# Substitutions in a nanobody against ribosomal protein bS6

The target was the bacterial small ribosomal subunit protein bS6.

Target sequence: MNTYETVLIASSKLADNSVLDLQKKIETVLNKHQGKITQWDDWGNRKLSYKIKKENTGHYVCMNYTASPTVIRELEQSLKFNDDILKYLTIRLKGEKQ

Starting nanobody, numbered sequentially rather than by an antibody scheme: QVQLVESGGGSVQAGGSLRLSCAASGNTSSINVMGWFRQGPGKEREGVASIVLELGLIYYTDSVKGRFTISQDNAKNTIYLQMNSLKPEDTAMYFCAGAHRFLPGPLPAGSVDYWGRGTQVTVSS

A model of the two together, with the target as the first chain:
Amino acid sequence: MNTYETVLIASSKLADNSVLDLQKKIETVLNKHQGKITQWDDWGNRKLSYKIKKENTGHYVCMNYTASPTVIRELEQSLKFNDDILKYLTIRLKGEKQ
Amino acid sequence: QVQLVESGGGSVQAGGSLRLSCAASGNTSSINVMGWFRQGPGKEREGVASIVLELGLIYYTDSVKGRFTISQDNAKNTIYLQMNSLKPEDTAMYFCAGAHRFLPGPLPAGSVDYWGRGTQVTVSS
Repeated sequence: MNTYETVLIASSKLADNSVLDLQKKIETVLNKHQGKITQWDDWGNRKLSYKIKKENTGHYVCMNYTASPTVIRELEQSLKFNDDILKYLTIRLKGEKQ
Repeated sequence: QVQLVESGGGSVQAGGSLRLSCAASGNTSSINVMGWFRQGPGKEREGVASIVLELGLIYYTDSVKGRFTISQDNAKNTIYLQMNSLKPEDTAMYFCAGAHRFLPGPLPAGSVDYWGRGTQVTVSS
């Protein structure tokens, strides 16, 4: 069980309830394998530094979550093939250096 | 270990331009966000601009929007801050910062993992 942080950029053309549907879909994937979203930070629409899929604006969300290593692959496949996701980036958070 | 080395500071008249550079070396794969902070006389250190390196997500504090531009060099782990239309209130020590975590808004100083030594920018009227 590891801690991860993912920034995702969704199409800015989505209605607000479609962002909630995205969150629910991600929760469903994580919950199948005892994972959990621990924080969901909606950063709103922001100008992109370059066009992605012909859009200049994206809806940014940063989420923190726990997942097994095998679940993270399934989650990223779900994000990769979702037409409403313009881009995403995941990092693994290790325990604090103490 | 990561080292951040700034360059490009100096003195300039109001309305002028300067370009700061910050080169990261060492274990740079641990850096996901880089940016610039500044600390003026008698003020706390404040975030000026940041970039999420892989995503290209950029933040500017309001007082520099439209005047400053942050950018990055592809393979060299270097960021730049192009500062145009400089004002005396931009006078400060400018610090390069690097962070492990994603923070697309103002990068809190407490979230910074690596600091540069700083470079002085002085803008005279």

All structures and binding outcomes described here were computed, not measured.

## Positions in CDR2 and CDR3

The first variant carried L55E in CDR2. The starting design had no reliable pose, so Leu55 had no assignable partners. The variant ranked worse, and the starting design remained the incumbent, the best so far. The variant could not be placed reliably either, leaving the result unexplained.

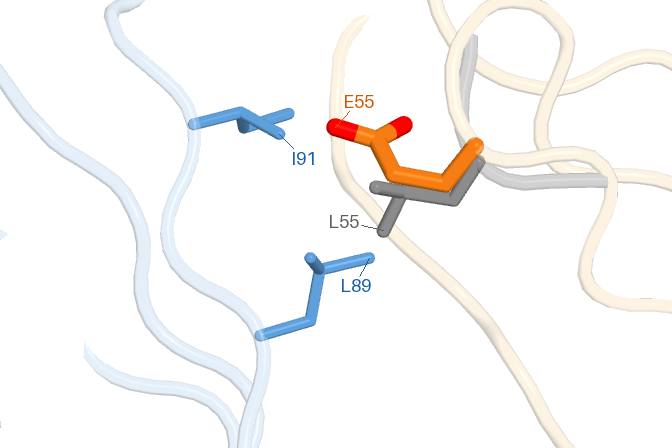
L55E near target Leu89 and Ile91, with the old binder laid onto the new pose, the old side chain gray, the new one orange and target residues blue. The close-ups each come from a single predicted structure, whose polar contacts are dashed; the description keeps to bonds found in a majority of the models.

L103W enlarged a CDR3 leucine whose contacts were likewise unknown. Computed binding went up, and this variant became the incumbent. Trp103 only grazed target Trp43, so it may have helped by shaping the loop more than by direct packing.

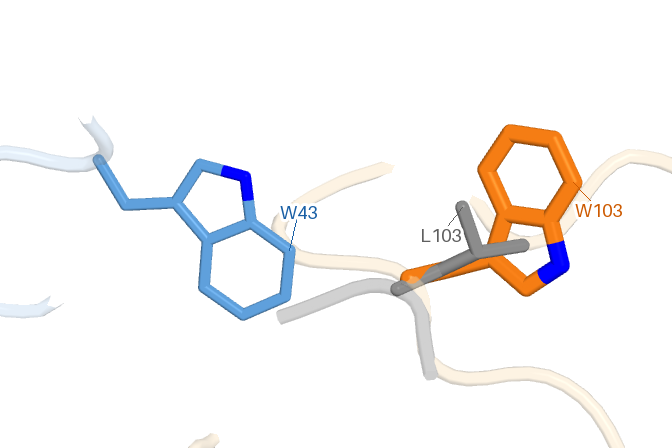
L103W beside target Trp43.

F102Y added a hydroxyl to the neighboring CDR3 residue. Phe102 had packed against target Glu5, Val7, Trp43, Leu89 and Ile91, with a backbone hydrogen bond to Glu5. The variant was a far poorer predicted binder and had no dependable pose. This largely nonpolar patch of the target's sheet probably accommodated the extra polar group badly.

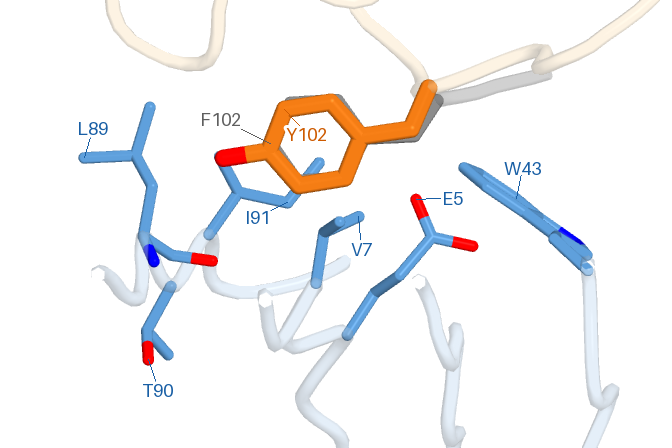
F102Y among target Glu5, Val7, Trp43, Leu89 and Ile91.

L55H and R101L were made together. Binder Leu55 had rested on target Val7, Lys87 and Leu89, while Arg101 in CDR3 formed a salt bridge with target Glu5 and lay against Leu93. The pair was computed to be strongly unfavorable, and the pose became uncertain. Added polarity at 55, the lost charge at 101, or both could have been responsible.

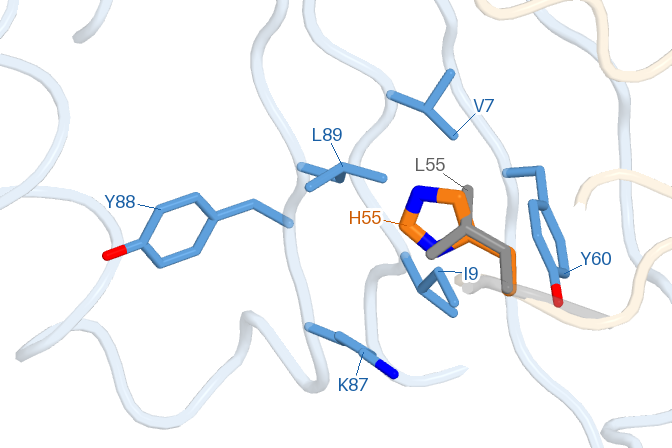
L55H near target Val7, Lys87 and Leu89, with the variant laid onto the earlier design's pose.

The next variant combined H100R and P104D in CDR3. His100 had only brushed target Ile91 and Lys94, and Pro104 lay on target Trp43 with a backbone hydrogen bond to Arg46. Computed binding was about unchanged, and neither substitution was kept. Arg100 hydrogen-bonded to the backbone of target Arg92, and Asp104 retained the Trp43 contact while forming a salt bridge with Arg46. Binder Leu55 also gained packing with target Ile9 and a backbone hydrogen bond to Tyr60. The cost of removing water from the new charges may have offset these gains.

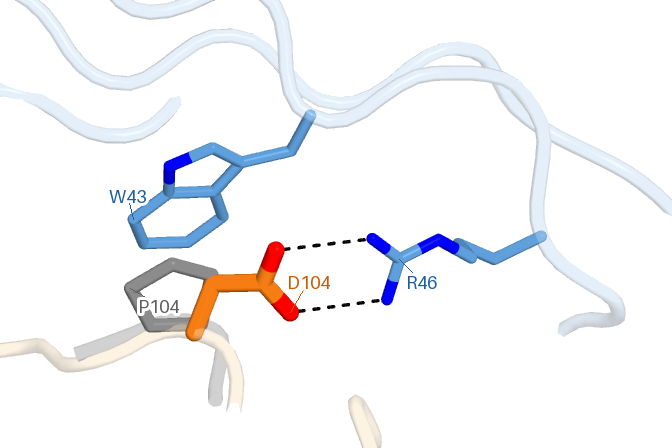
P104D beside target Trp43 and Arg46.

R101N changed only the arginine that paired with target Glu5 and touched Leu93. By the model, this variant was less likely to bind, and its placement was uncertain. Short, neutral asparagine presumably supplied neither the charge nor the reach of arginine.

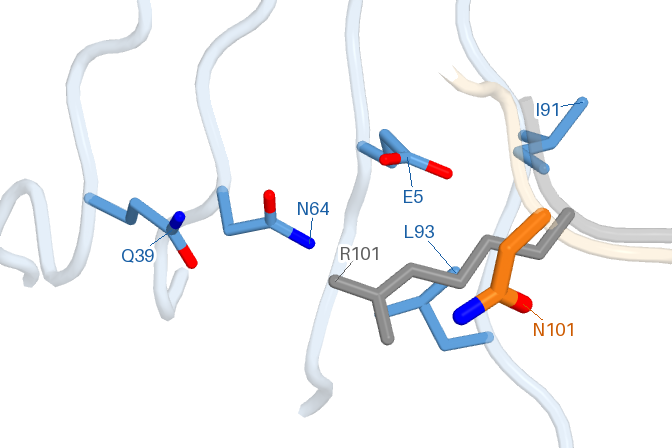
R101N near target Glu5, Ile91 and Leu93.

L57E was paired with R101S. Leu57 in CDR2 had contacted target Trp43, Arg46 and Tyr60, and binder Arg101 still held its salt bridge to Glu5. Computed binding fell steeply, with no reliable pose. Losing the arginine probably contributed, and a carboxylate beside aromatic rings may have added a penalty, but the two effects could not be separated.

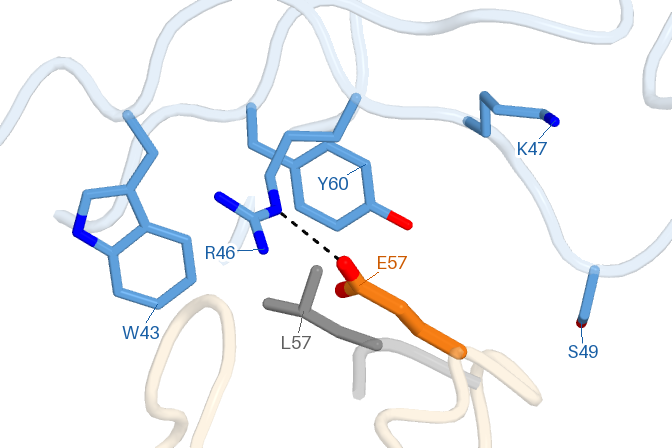
L57E near target Trp43, Arg46 and Tyr60.

## CDR2 at target Lys87 and Leu89

E54K was combined with P104D. Glu54 in CDR2 had leaned on target Leu89, while binder Pro104 met Trp43 and Arg46. The variant ranked about level with the incumbent and was set aside. Lys54 kept the Leu89 contact and made a backbone hydrogen bond to target Lys87, and Asp104 again paired with Arg46. Once more, extra polar contacts brought no net predicted benefit.

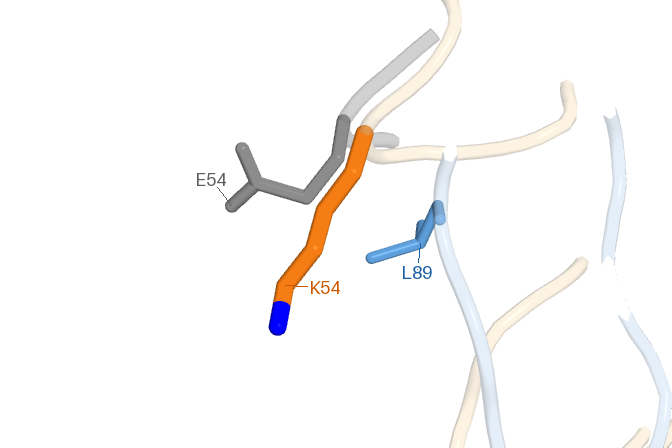
E54K beside target Leu89.

E54F was then combined with P104D, replacing the same glutamate on target Leu89 and the same proline on Trp43. This variant was a better predicted binder, and both substitutions joined Trp103 in the incumbent. Phe54 touched Leu89 and hydrogen-bonded through its backbone to Lys87, Asp104 formed its salt bridge, and binder Leu55 gained a backbone hydrogen bond to target Tyr60. Only position 54 distinguished this variant from the previous one, suggesting that a nonpolar ring suited the Leu89 surface better than lysine did.

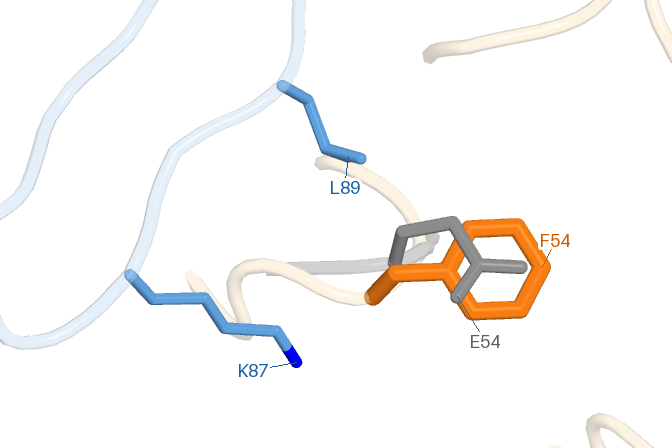
E54F beside target Lys87 and Leu89.

L55F replaced the leucine that lay on target Val7, Lys87 and Leu89 and made that backbone bond to Tyr60. Computed binding rose sharply, and the substitution was carried forward. Phe55 kept the leucine's packing partners and extended to target Ile9, Tyr60 and Tyr88, although the hydrogen bond was no longer seen. Elsewhere, binder Phe102 regained a contact with target Trp43, and binder Leu57 lost its contact with Arg46. The broader ring probably covered this hydrophobic stretch of sheet more completely.

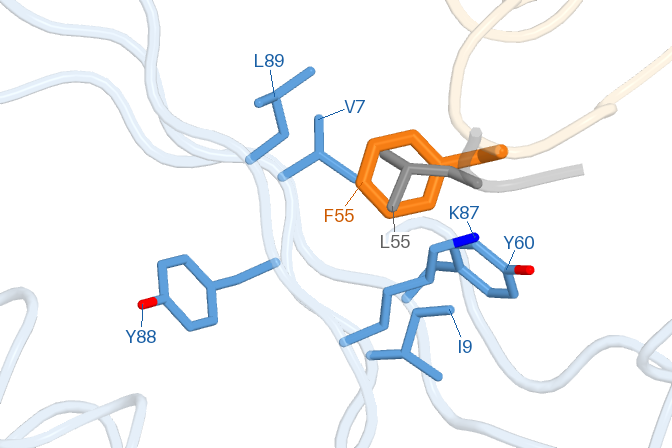
L55F among target Val7, Ile9, Tyr60, Lys87, Tyr88 and Leu89.

## CDR3 at target Arg46 and Glu5

D104M replaced the aspartate that sat on target Trp43 and paired with Arg46. The substitution was computed to be unfavorable. Met104 packed against both residues but could not form a salt bridge, which suggested that charge pairing was worth more here than added nonpolar contact.

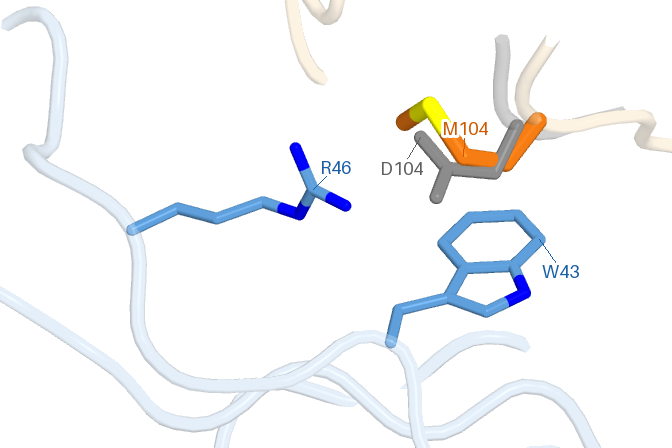
D104M beside target Trp43 and Arg46.

F102N put a small amide in place of the ring that spanned target Glu5, Val7, Trp43, Leu89 and Ile91. The variant ranked worse. Asn102 kept the backbone bond to Glu5, added a side-chain hydrogen bond to it and still touched Val7. The new bond apparently did not repay the lost packing on Trp43, Leu89 and Ile91.

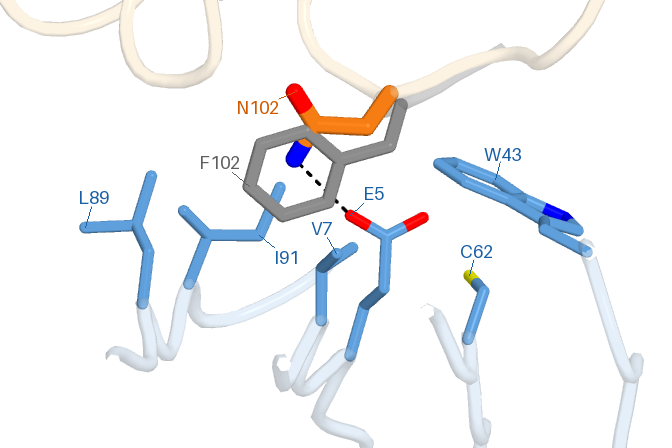
F102N among target Glu5, Val7, Trp43, Leu89 and Ile91.

## Position 54 in CDR2

F54Q exchanged a ring for a flexible polar chain. In the incumbent, Phe54 lay against both target Lys87 and Leu89 and made a backbone hydrogen bond to Lys87. Computed binding dropped sharply. Gln54 preserved the hydrogen bond and the Leu89 contact but no longer packed against Lys87, and binder Phe55 lost touch with target Tyr88. The ring at 54 may therefore have helped to seat its neighbor.

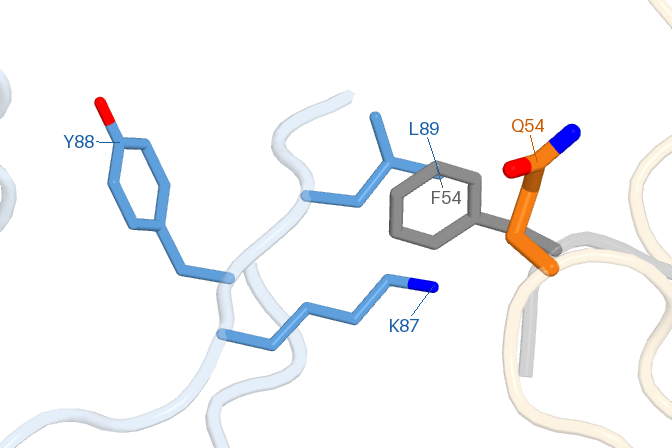
F54Q near target Lys87, Tyr88 and Leu89.

F54L put an aliphatic side chain in place of the same ring on target Lys87 and Leu89. By the model, the variant was much less likely to bind. Leu54 also retained the backbone bond and the Leu89 contact while losing the packing on Lys87. Hydrophobicity alone seemed insufficient, perhaps because a flat ring lay better along the lysine's methylene groups.

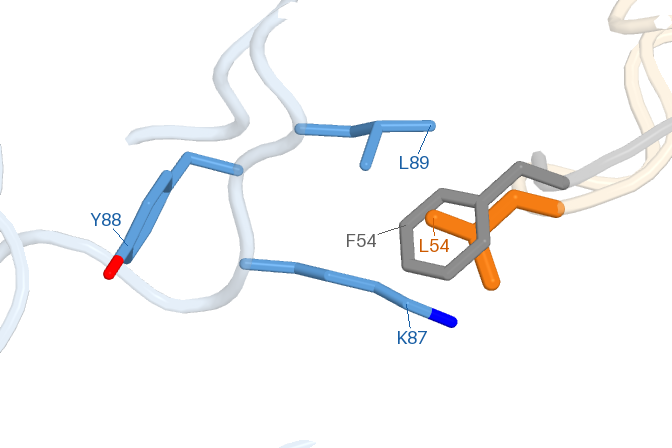
F54L near target Lys87, Tyr88 and Leu89.

F54W enlarged the aromatic group resting on target Lys87 and Leu89. The variant ranked far worse. Trp54 kept the same partners as phenylalanine, so the contacts did not explain the result. Together with the other substitutions at 54, it suggested a narrow preference for phenylalanine's size and shape.

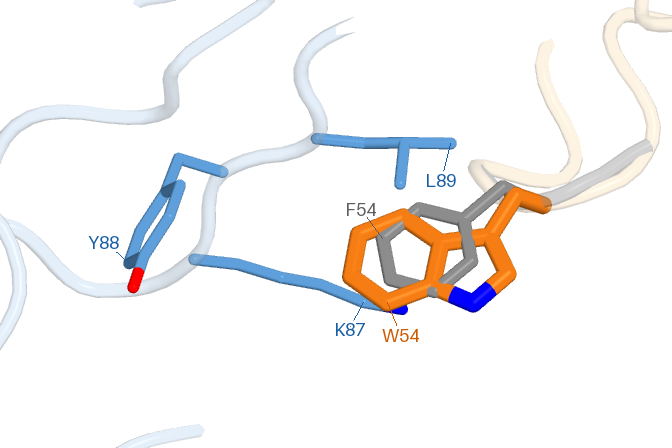
F54W near target Lys87, Tyr88 and Leu89.

## The surface around target Trp43

F102Y was tried again on the current incumbent, where Phe102 contacted target Glu5, Val7, Trp43, Leu89 and Ile91. It was computed to be strongly unfavorable. Tyr102 kept the contacts with Glu5, Val7 and Ile91 and hydrogen-bonded to the backbone of Leu89, but no longer packed against Trp43 or Leu89. Satisfying the hydroxyl may have pulled the ring out of its nonpolar seat.

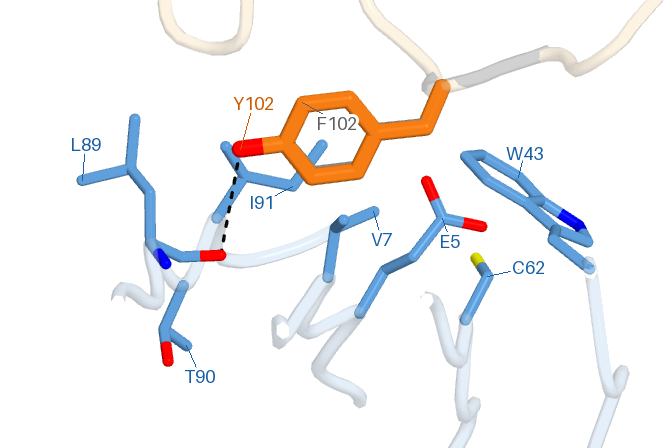
F102Y among target Glu5, Val7, Trp43, Leu89 and Ile91.

F102D replaced the same ring, lying between target Glu5 and its hydrophobic neighbors, with a short acid. The variant was a much poorer predicted binder and could not be placed with confidence. Aspartate probably sacrificed the packing while also bringing a like charge near Glu5.

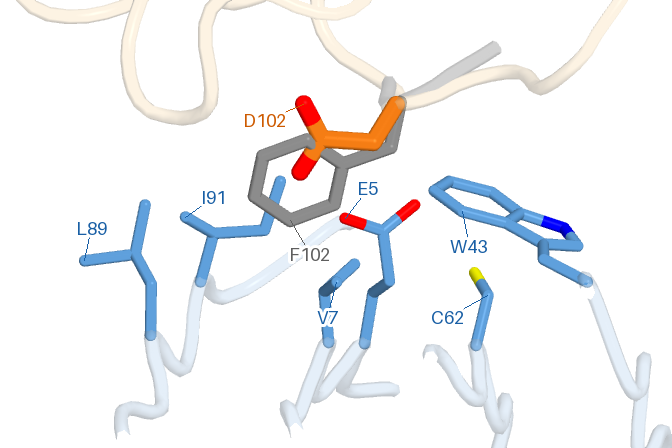
F102D among target Glu5, Val7, Trp43, Leu89 and Ile91.

N32L and L57S were made together. Asn32 in CDR1 had made only glancing contact with target Leu89 and Ile91, whereas binder Leu57 rested on Trp43 and Tyr60. Computed binding went far down, and no reliable pose emerged. Loss of leucine's packing on the aromatic rings was a plausible cause, although neither substitution was tested alone.

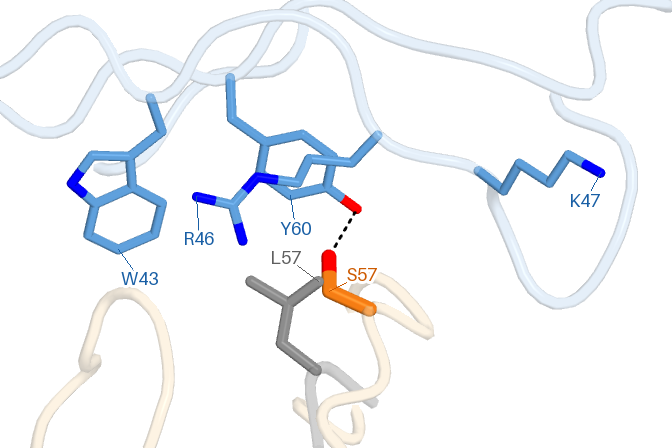
L57S near target Trp43, Arg46 and Tyr60.

## The complete interface

The best design carried E54F, L55F, L103W and P104D. It ranked far better than the starting nanobody and had a confidently predicted interface.

Final sequence: QVQLVESGGGSVQAGGSLRLSCAASGNTSSINVMGWFRQGPGKEREGVASIVLFFGLIYYTDSVKGRFTISQDNAKNTIYLQMNSLKPEDTAMYFCAGAHRFWDGPLPAGSVDYWGRGTQVTVSS

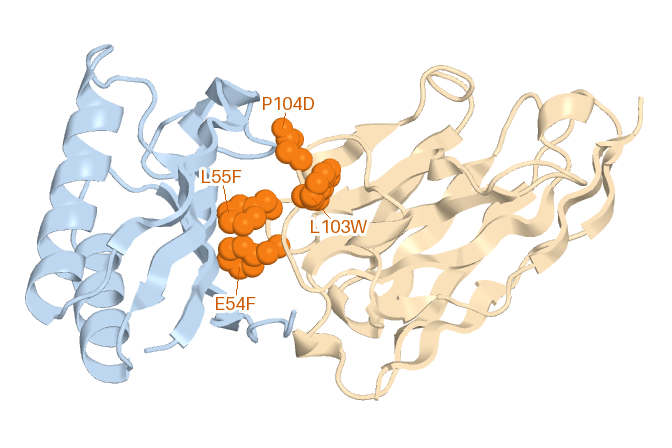
The final complex, with the target pale blue, the binder pale orange and the side chains that differ from the start as orange spheres.

The predictions favored a binder that covered the nonpolar face of the bS6 sheet with phenylalanine rings. Binder Phe54 lay over target Lys87 and Leu89, Phe55 spread from there across target Val7, Ile9, Tyr60 and Tyr88, and Phe102 sat among target Val7, Trp43, Leu89 and Ile91. Binder Leu57 extended this cover over Trp43 and Tyr60, though its own contribution was never isolated. Tryptophan was preferred to leucine at 103 despite little direct contact.

Around this core, the predictions favored complementary charges, with binder Arg101 facing target Glu5 and binder Asp104 facing target Arg46. Binder His100 packed against target Ile91 and hydrogen-bonded to the backbone of Arg92. The changes to avoid, by the model, were removing the charge at 101, exchanging Asp104 for methionine, adding polarity at 102, and replacing Phe54, even with leucine or tryptophan. Polar residues at 55 and 57 also appeared only in poorer variants, mostly alongside other substitutions. At 102 in particular, a new hydrogen bond did not make up for lost packing in computed binding.